A nanobody against a Bacteroidota antibiotic biosynthesis monooxygenase

The surface this nanobody covers on its target, an antibiotic biosynthesis monooxygenase from Bacteroidota, is a helical stretch with adjoining strand and loop residues, where charged side chains mix with aromatic and aliphatic ones. Every structure and binding outcome here is computed, and none is measured.

Target sequence: MVIRVVRMYFKEEHVEDFLKLFDETKDQIRNFEGCQHLELLQDNGQEHILTTYSYWKDLKSLDRYRHSALFMEVWSQMKKYFAAKPIAFSCTKLVEVEGQKAEPQEKA

Starting nanobody: QLQLVESGGGLVQAGGSLRLSCTASGSTTNMGWFRQGPGKEREFVAVIYRLLGSTYYVDSVKGRFTISRDNAKNTLYLQMNSLKSEDTAVYYCAADENDTGGLDYWGKGTRVTVSS

Here is the predicted structure of the unmutated complex.
Amino acid sequence: MVIRVVRMYFKEEHVEDFLKLFDETKDQIRNFEGCQHLELLQDNGQEHILTTYSYWKDLKSLDRYRHSALFMEVWSQMKKYFAAKPIAFSCTKLVEVEGQKAEPQEKA
Amino acid sequence: QLQLVESGGGLVQAGGSLRLSCTASGSTTNMGWFRQGPGKEREFVAVIYRLLGSTYYVDSVKGRFTISRDNAKNTLYLQMNSLKSEDTAVYYCAADENDTGGLDYWGKGTRVTVSS
Repeated sequence: MVIRVVRMYFKEEHVEDFLKLFDETKDQIRNFEGCQHLELLQDNGQEHILTTYSYWKDLKSLDRYRHSALFMEVWSQMKKYFAAKPIAFSCTKLVEVEGQKAEPQEKA
Repeated sequence: QLQLVESGGGLVQAGGSLRLSCTASGSTTNMGWFRQGPGKEREFVAVIYRLLGSTYYVDSVKGRFTISRDNAKNTLYLQMNSLKSEDTAVYYCAADENDTGGLDYWGKGTRVTVSS
């Protein structure tokens, strides 16, 4: 499983344009072969900074998506909205730490 | 600014072969080839991804074209075999600087003409 992060810096006047584009395409992306998770995150301090956070089966699946007509069309539109170059990277999860479950309360 | 320079275009008879080269002035990640035939929209031809070396081709060139790269020379290649008249186009090198997957940097192109 590959975790894919793309942090994007939008022109403030184009944030709503991007949100509309994402809303129109999110289901196609989420259901693309090999996509296992998709979130859109907004920076708490700078609302024009938005991040896609997704999981892909493997790097080959991510590359297949990035080659797709879907990706190329979405990217060609969305890059017009950038104020600065995005930061993008992919990761493998090494460790996931679970919370401890609370003990069930005994009934009277 | 990243600059891309294509070379190797020319006139070739149908059934012939040609190798295109593209040299980048700086670091790249993913690289690819696009082409634009007379009166047509620019179309995707091939891409090579840096980490795995994964390659993808438009269906019309599969089995005939091979994309490759030489990282030491910062150079991308397209080997074109069994050329057809419909392969006539200006071929553009494109590159992704920061691994977004968007091929946003482009060369000026090199012309390929395939005669019958």

Numbering is sequential along each chain and follows no antibody scheme. Each trial makes one swap in the incumbent, the best design so far.

Trial 1. Would T29F be a step backward for this binder?

Prediction: No, a step forward, and Phe29 joins the incumbent. Neither threonine nor phenylalanine here keeps hold of the target, so the benefit may be indirect. New packing appears elsewhere, with the binder's Tyr49, Leu51 and Leu52 meeting the target's His67, Leu59 and Lys60, respectively.

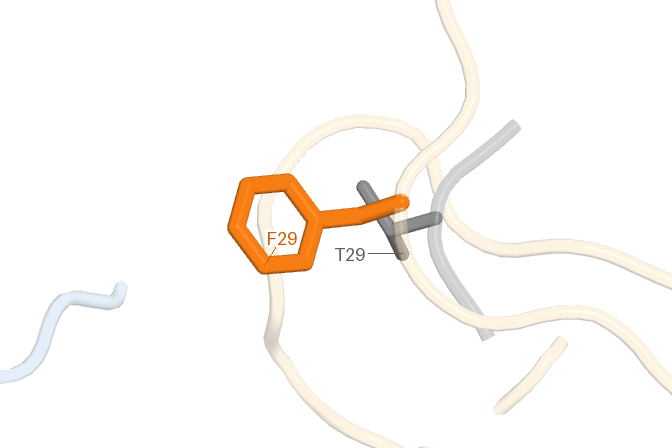
T29F, with the old side chain gray and the new one orange; target residues, blue in close-ups, are too distant to appear here. The close-ups each come from a single predicted structure, whose polar contacts are dashed; the text follows the consensus of the predictions, so the two can differ.

Trial 2. If we make N30Y, do we lose affinity?

Prediction: Yes, modelled affinity falls sharply, so Asn30 stays. The asparagine only grazes the target's Arg66, yet tyrosine leaves the binder without a reliable placement. There may be too little room for a ring.

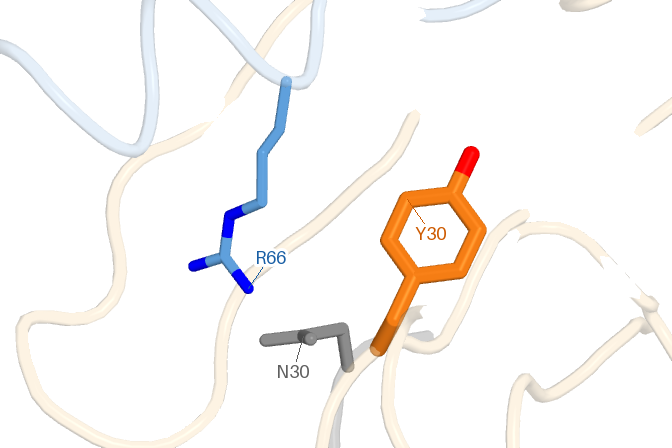
N30Y, laid onto the earlier design's pose, beside the target's Arg66.

Trial 3. Does Y56F improve binding, or is it a liability?

Prediction: Neither; it is about neutral, and Tyr56 stays. Tyrosine rests against the target's Asp63 and His67, while phenylalanine keeps both and adds Arg64. Elsewhere, the binder's Tyr49 gains a hydrogen bond to the target backbone and its Asn98 loses one. The hydroxyl at position 56 appears dispensable.

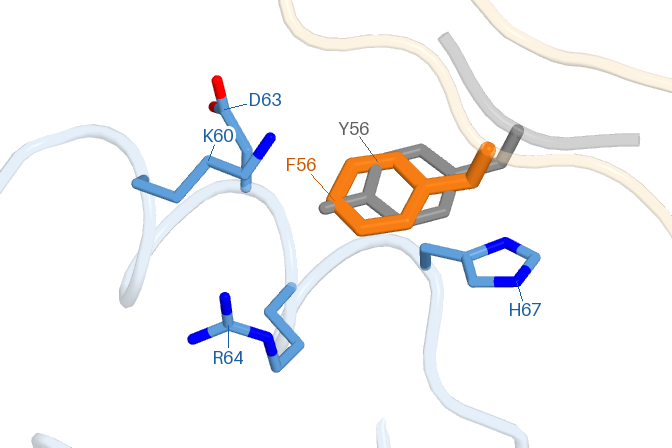
Y56F with the target's Lys60, Asp63, Arg64 and His67.

Trial 4. How does T100P rate as a change to binding?

Prediction: Very harmful, most likely, so Thr100 remains. Threonine lies against the target's Trp75 and Ala88, and its backbone hydrogen-bonds to Arg4. With proline, no dependable complex emerges. Proline restricts the backbone and lacks an amide hydrogen, either of which could disturb this binder loop.

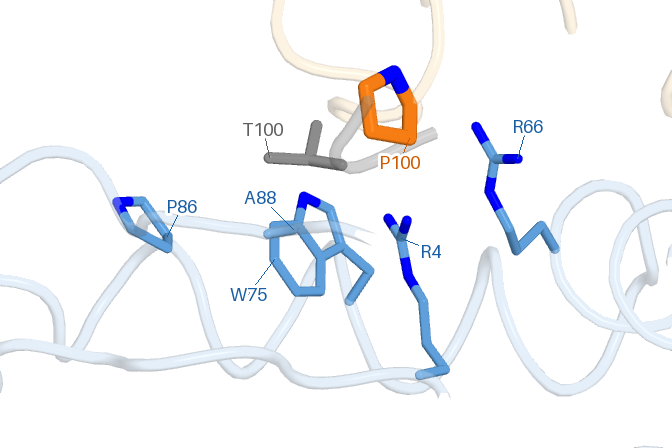
T100P among the target's Arg4, Arg66, Trp75, Pro86 and Ala88.

Trial 5. In your opinion, does T100Y push affinity up or down?

Prediction: Down, a long way, and the incumbent stands. Threonine's contacts with the target's Arg4, Trp75 and Ala88 give way to an uncertain docking. An aromatic ring can pair well with tryptophan, but this one is probably too bulky for the site.

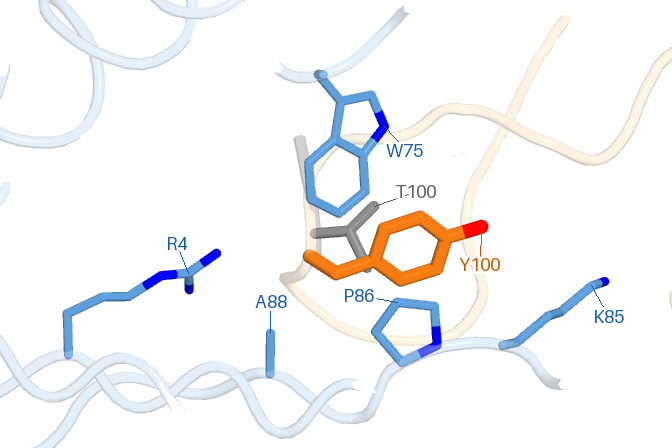
T100Y with the target's Arg4, Trp75, Lys85, Pro86 and Ala88.

Trial 6. Would G102Y set this binder back?

Prediction: No, it moves it forward, and Tyr102 is adopted. Glycine only brushes the target's Phe71 and Trp75, whereas tyrosine packs against both, plus Met72, Ser76 and Lys79. Covering this largely hydrophobic helical patch seems to outweigh a lost hydrogen bond between the binder's Asp104 and the target's Trp75.

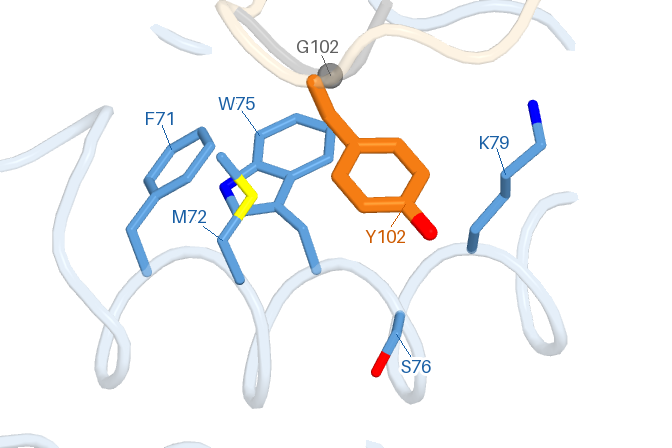
G102Y with the target's Phe71, Met72, Trp75, Ser76 and Lys79.

Trial 7. If we make G101Y, does it cost affinity?

Prediction: Yes, expected affinity drops steeply, so Gly101 is kept. Glycine lightly touches the target's Arg66 and Phe71, and the tyrosine variant cannot be placed with confidence. The loop may need glycine's small size or its unusual backbone freedom here.

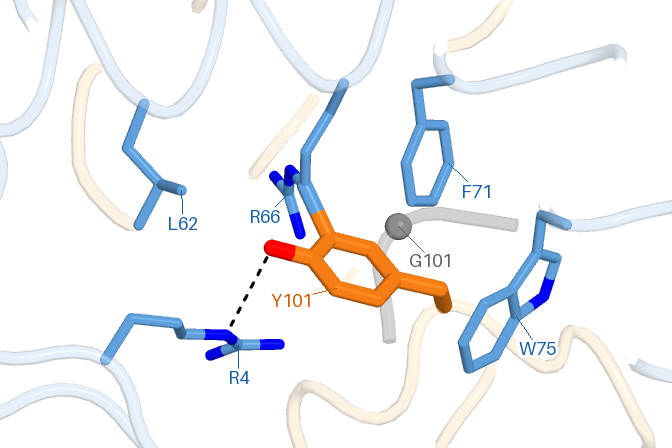
G101Y amid the target's Arg4, Leu62, Arg66, Phe71 and Trp75.

Trial 8. Is Y56H an improvement to binding, or a liability?

Prediction: A serious liability, and Tyr56 remains. Histidine meets the target's His67 just as tyrosine does, although the binder's Tyr49 stops packing there. These contacts hardly explain so large a loss. Since phenylalanine is tolerated, the smaller, more polar ring may be the trouble.

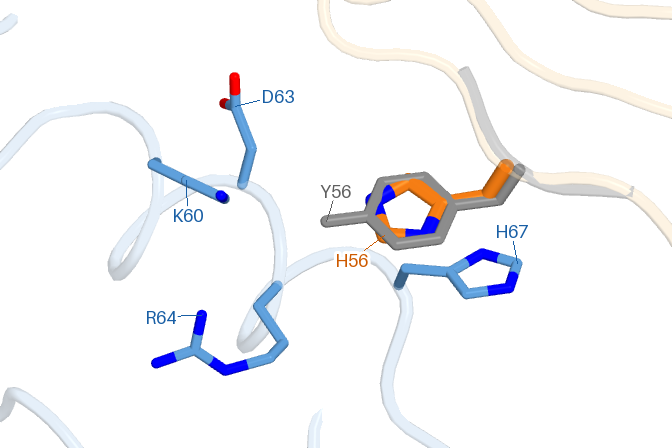
Y56H beside the target's Lys60, Asp63, Arg64 and His67.

Trial 9. How would you rate the effect of Y49D on binding?

Prediction: Most likely very damaging, so Tyr49 stays. Tyrosine lies across the target's Asp63, Arg66 and His67 and hydrogen-bonds to the backbone of the last two. Aspartate makes a salt bridge to Arg66 but brings its negative charge close to Asp63, and the binder's Phe44, Leu51 and Ser54 lose packing. Repulsion and the missing ring probably outweigh the new bridge.

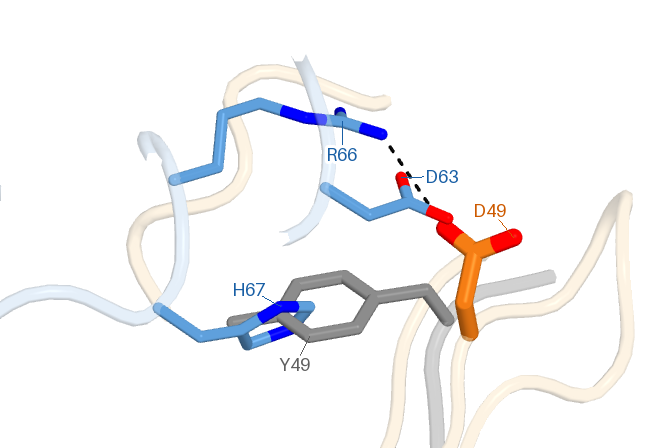
Y49D with the target's Asp63, Arg66 and His67.

Trial 10. Which way do you think Y49N moves affinity?

Prediction: Far down, leaving the incumbent unchanged. Asparagine trades tyrosine's packing and hydrogen bonds for a glancing contact with the target's Arg66. The binder's Val47 reaches the target's His67, but its Leu51, Leu52 and Ser54 lose contacts. That a neutral replacement also fares badly suggests that losing tyrosine matters regardless of charge.

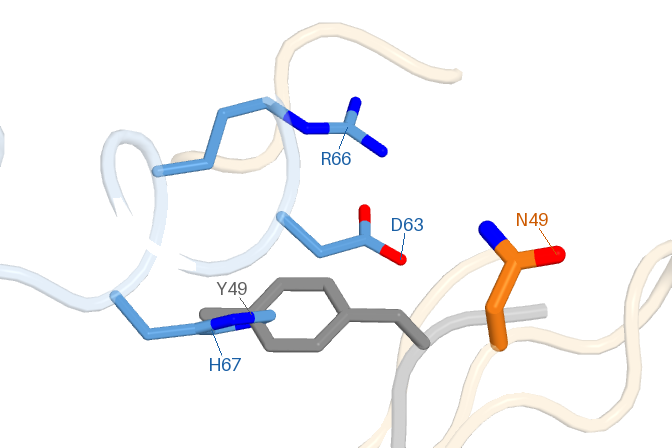
Y49N beside the target's Asp63, Arg66 and His67.

Trial 11. Would Y102I be a step backward?

Prediction: Yes, computed binding worsens greatly, and Tyr102 is retained. Isoleucine holds the target's Phe71 and Trp75 but gives up Met72, Ser76 and Lys79. A salt bridge to the target's Lys85 also passes from the binder's Glu97 to Asp104. Hydrophobicity alone seems a poor substitute for tyrosine's reach and flat face.

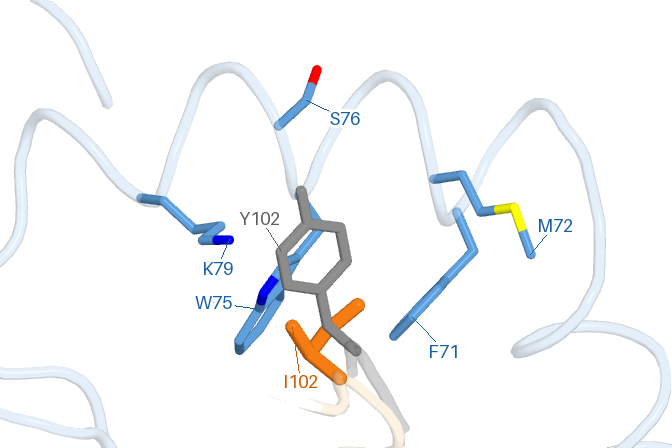
Y102I with the target's Phe71, Met72, Trp75, Ser76 and Lys79.

Trial 12. Do we lose affinity if we make T100E?

Prediction: Yes, a great deal, so Thr100 stays. Threonine's backbone bond to the target's Arg4 and its packing against Trp75 are replaced by no trustworthy arrangement, even though glutamate might attract arginine. Taken with proline and tyrosine, this suggests a need for a compact residue that preserves the loop's shape.

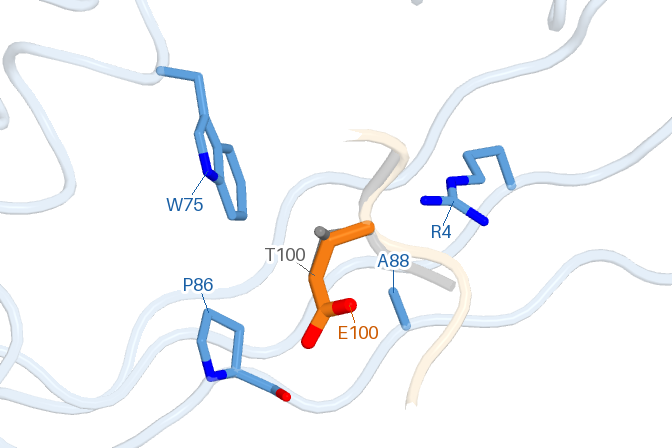
T100E among the target's Arg4, Trp75, Pro86 and Ala88.

Trial 13. Does L52G help binding, or hinder it?

Prediction: It improves modelled binding, and Gly52 enters the incumbent. Leucine leans on the target's Leu59 and Lys60, while glycine makes a backbone hydrogen bond to Lys60. The binder's Ser54 adds another to the target's Asp63. Removing the side chain plausibly lets this loop settle closer to the helix.

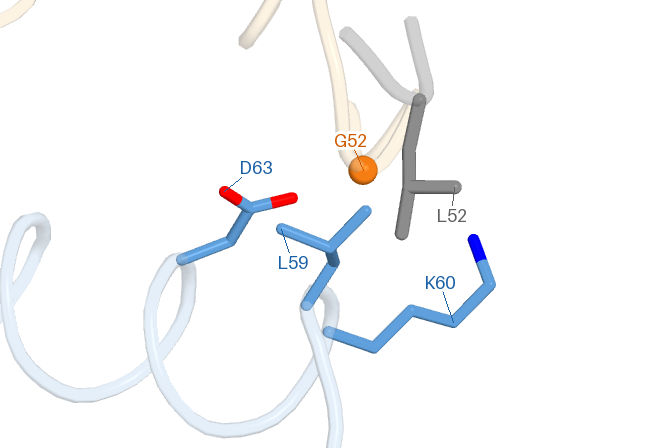
L52G with the target's Leu59, Lys60 and Asp63.

Trial 14. How does D99W rate for binding?

Prediction: Severely harmful, most likely, so Asp99 is kept. Aspartate engages the target's Arg4 and Arg66, each through a salt bridge and a backbone hydrogen bond. Tryptophan yields no convincing complex, presumably because it removes the matching charge, adds bulk, or both.

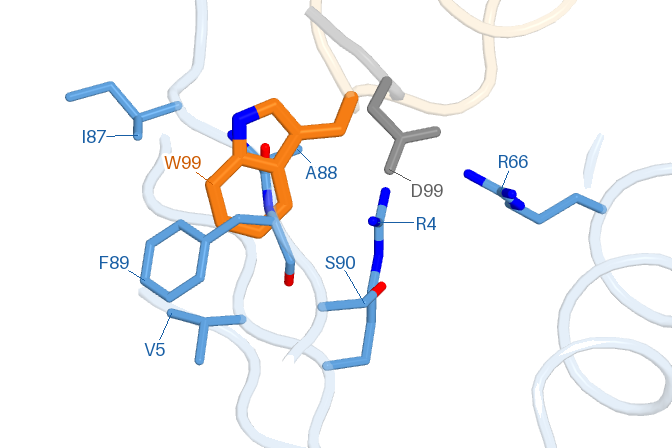
D99W, laid onto the earlier design's pose, with target residues including Arg4, Arg66, Ala88 and Ser90.

Trial 15. Would you say N98D pushes affinity up or down?

Prediction: Neither direction, it seems, and Asn98 stays. Asparagine hydrogen-bonds to the backbone of the target's Pro86, whereas aspartate, whose side chain lacks a donor, merely skims Lys85 and Ala88. That bond apparently contributes little.

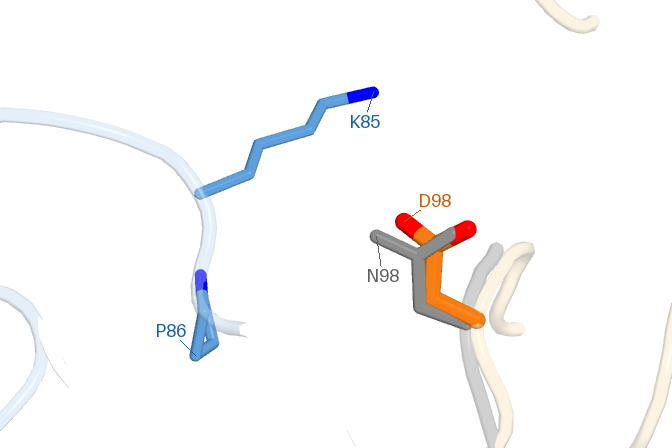
N98D beside the target's Lys85 and Pro86.

Trial 16. Would Y105F take this binder backward?

Prediction: No, it is more like standing still, and Tyr105 remains. Tyrosine hydrogen-bonds to the target's Lys85, while phenylalanine makes no lasting contact, and the binder's Asn98 loses its bond to the target's Pro86. Water may readily replace both bonds.

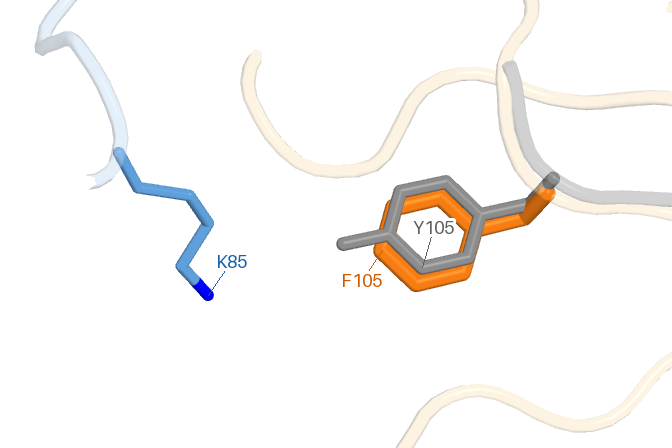
Y105F with the target's Lys85.

The best design overall carries T29F+L52G+G102Y. It is predicted to bind far better than the starting nanobody, through a confidently modelled interface.

Final sequence: QLQLVESGGGLVQAGGSLRLSCTASGSTFNMGWFRQGPGKEREFVAVIYRLGGSTYYVDSVKGRFTISRDNAKNTLYLQMNSLKSEDTAVYYCAADENDTGYLDYWGKGTRVTVSS

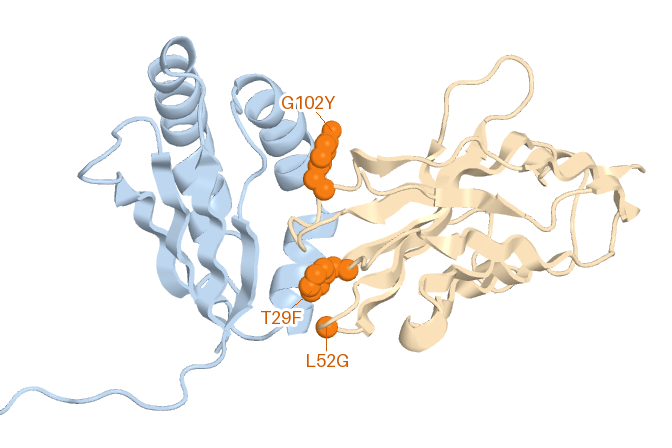
The whole final complex, with the target pale blue, the binder pale orange and the side chains that differ from the start as orange spheres.

The predictions favor a binder that lays aromatic rings on this target's helical surface. Tyr49 covers the target's Asp63, Arg66 and His67, Tyr102 spans its patch from Phe71 to Lys79, and tyrosine or phenylalanine at position 56 meets its His67. They also favor the acidic Asp99 facing the target's Arg4 and Arg66, followed by the compact Thr100 and Gly101. Glycine suits binder position 52, and phenylalanine helps at 29 without steady contact, while the hydrogen bonds from 98 and 105 look optional. The changes to avoid, by these predictions, are bulky rings at binder positions 30 and 99 to 101, proline or glutamate at 100, small polar residues at 49, histidine at 56 and isoleucine at 102.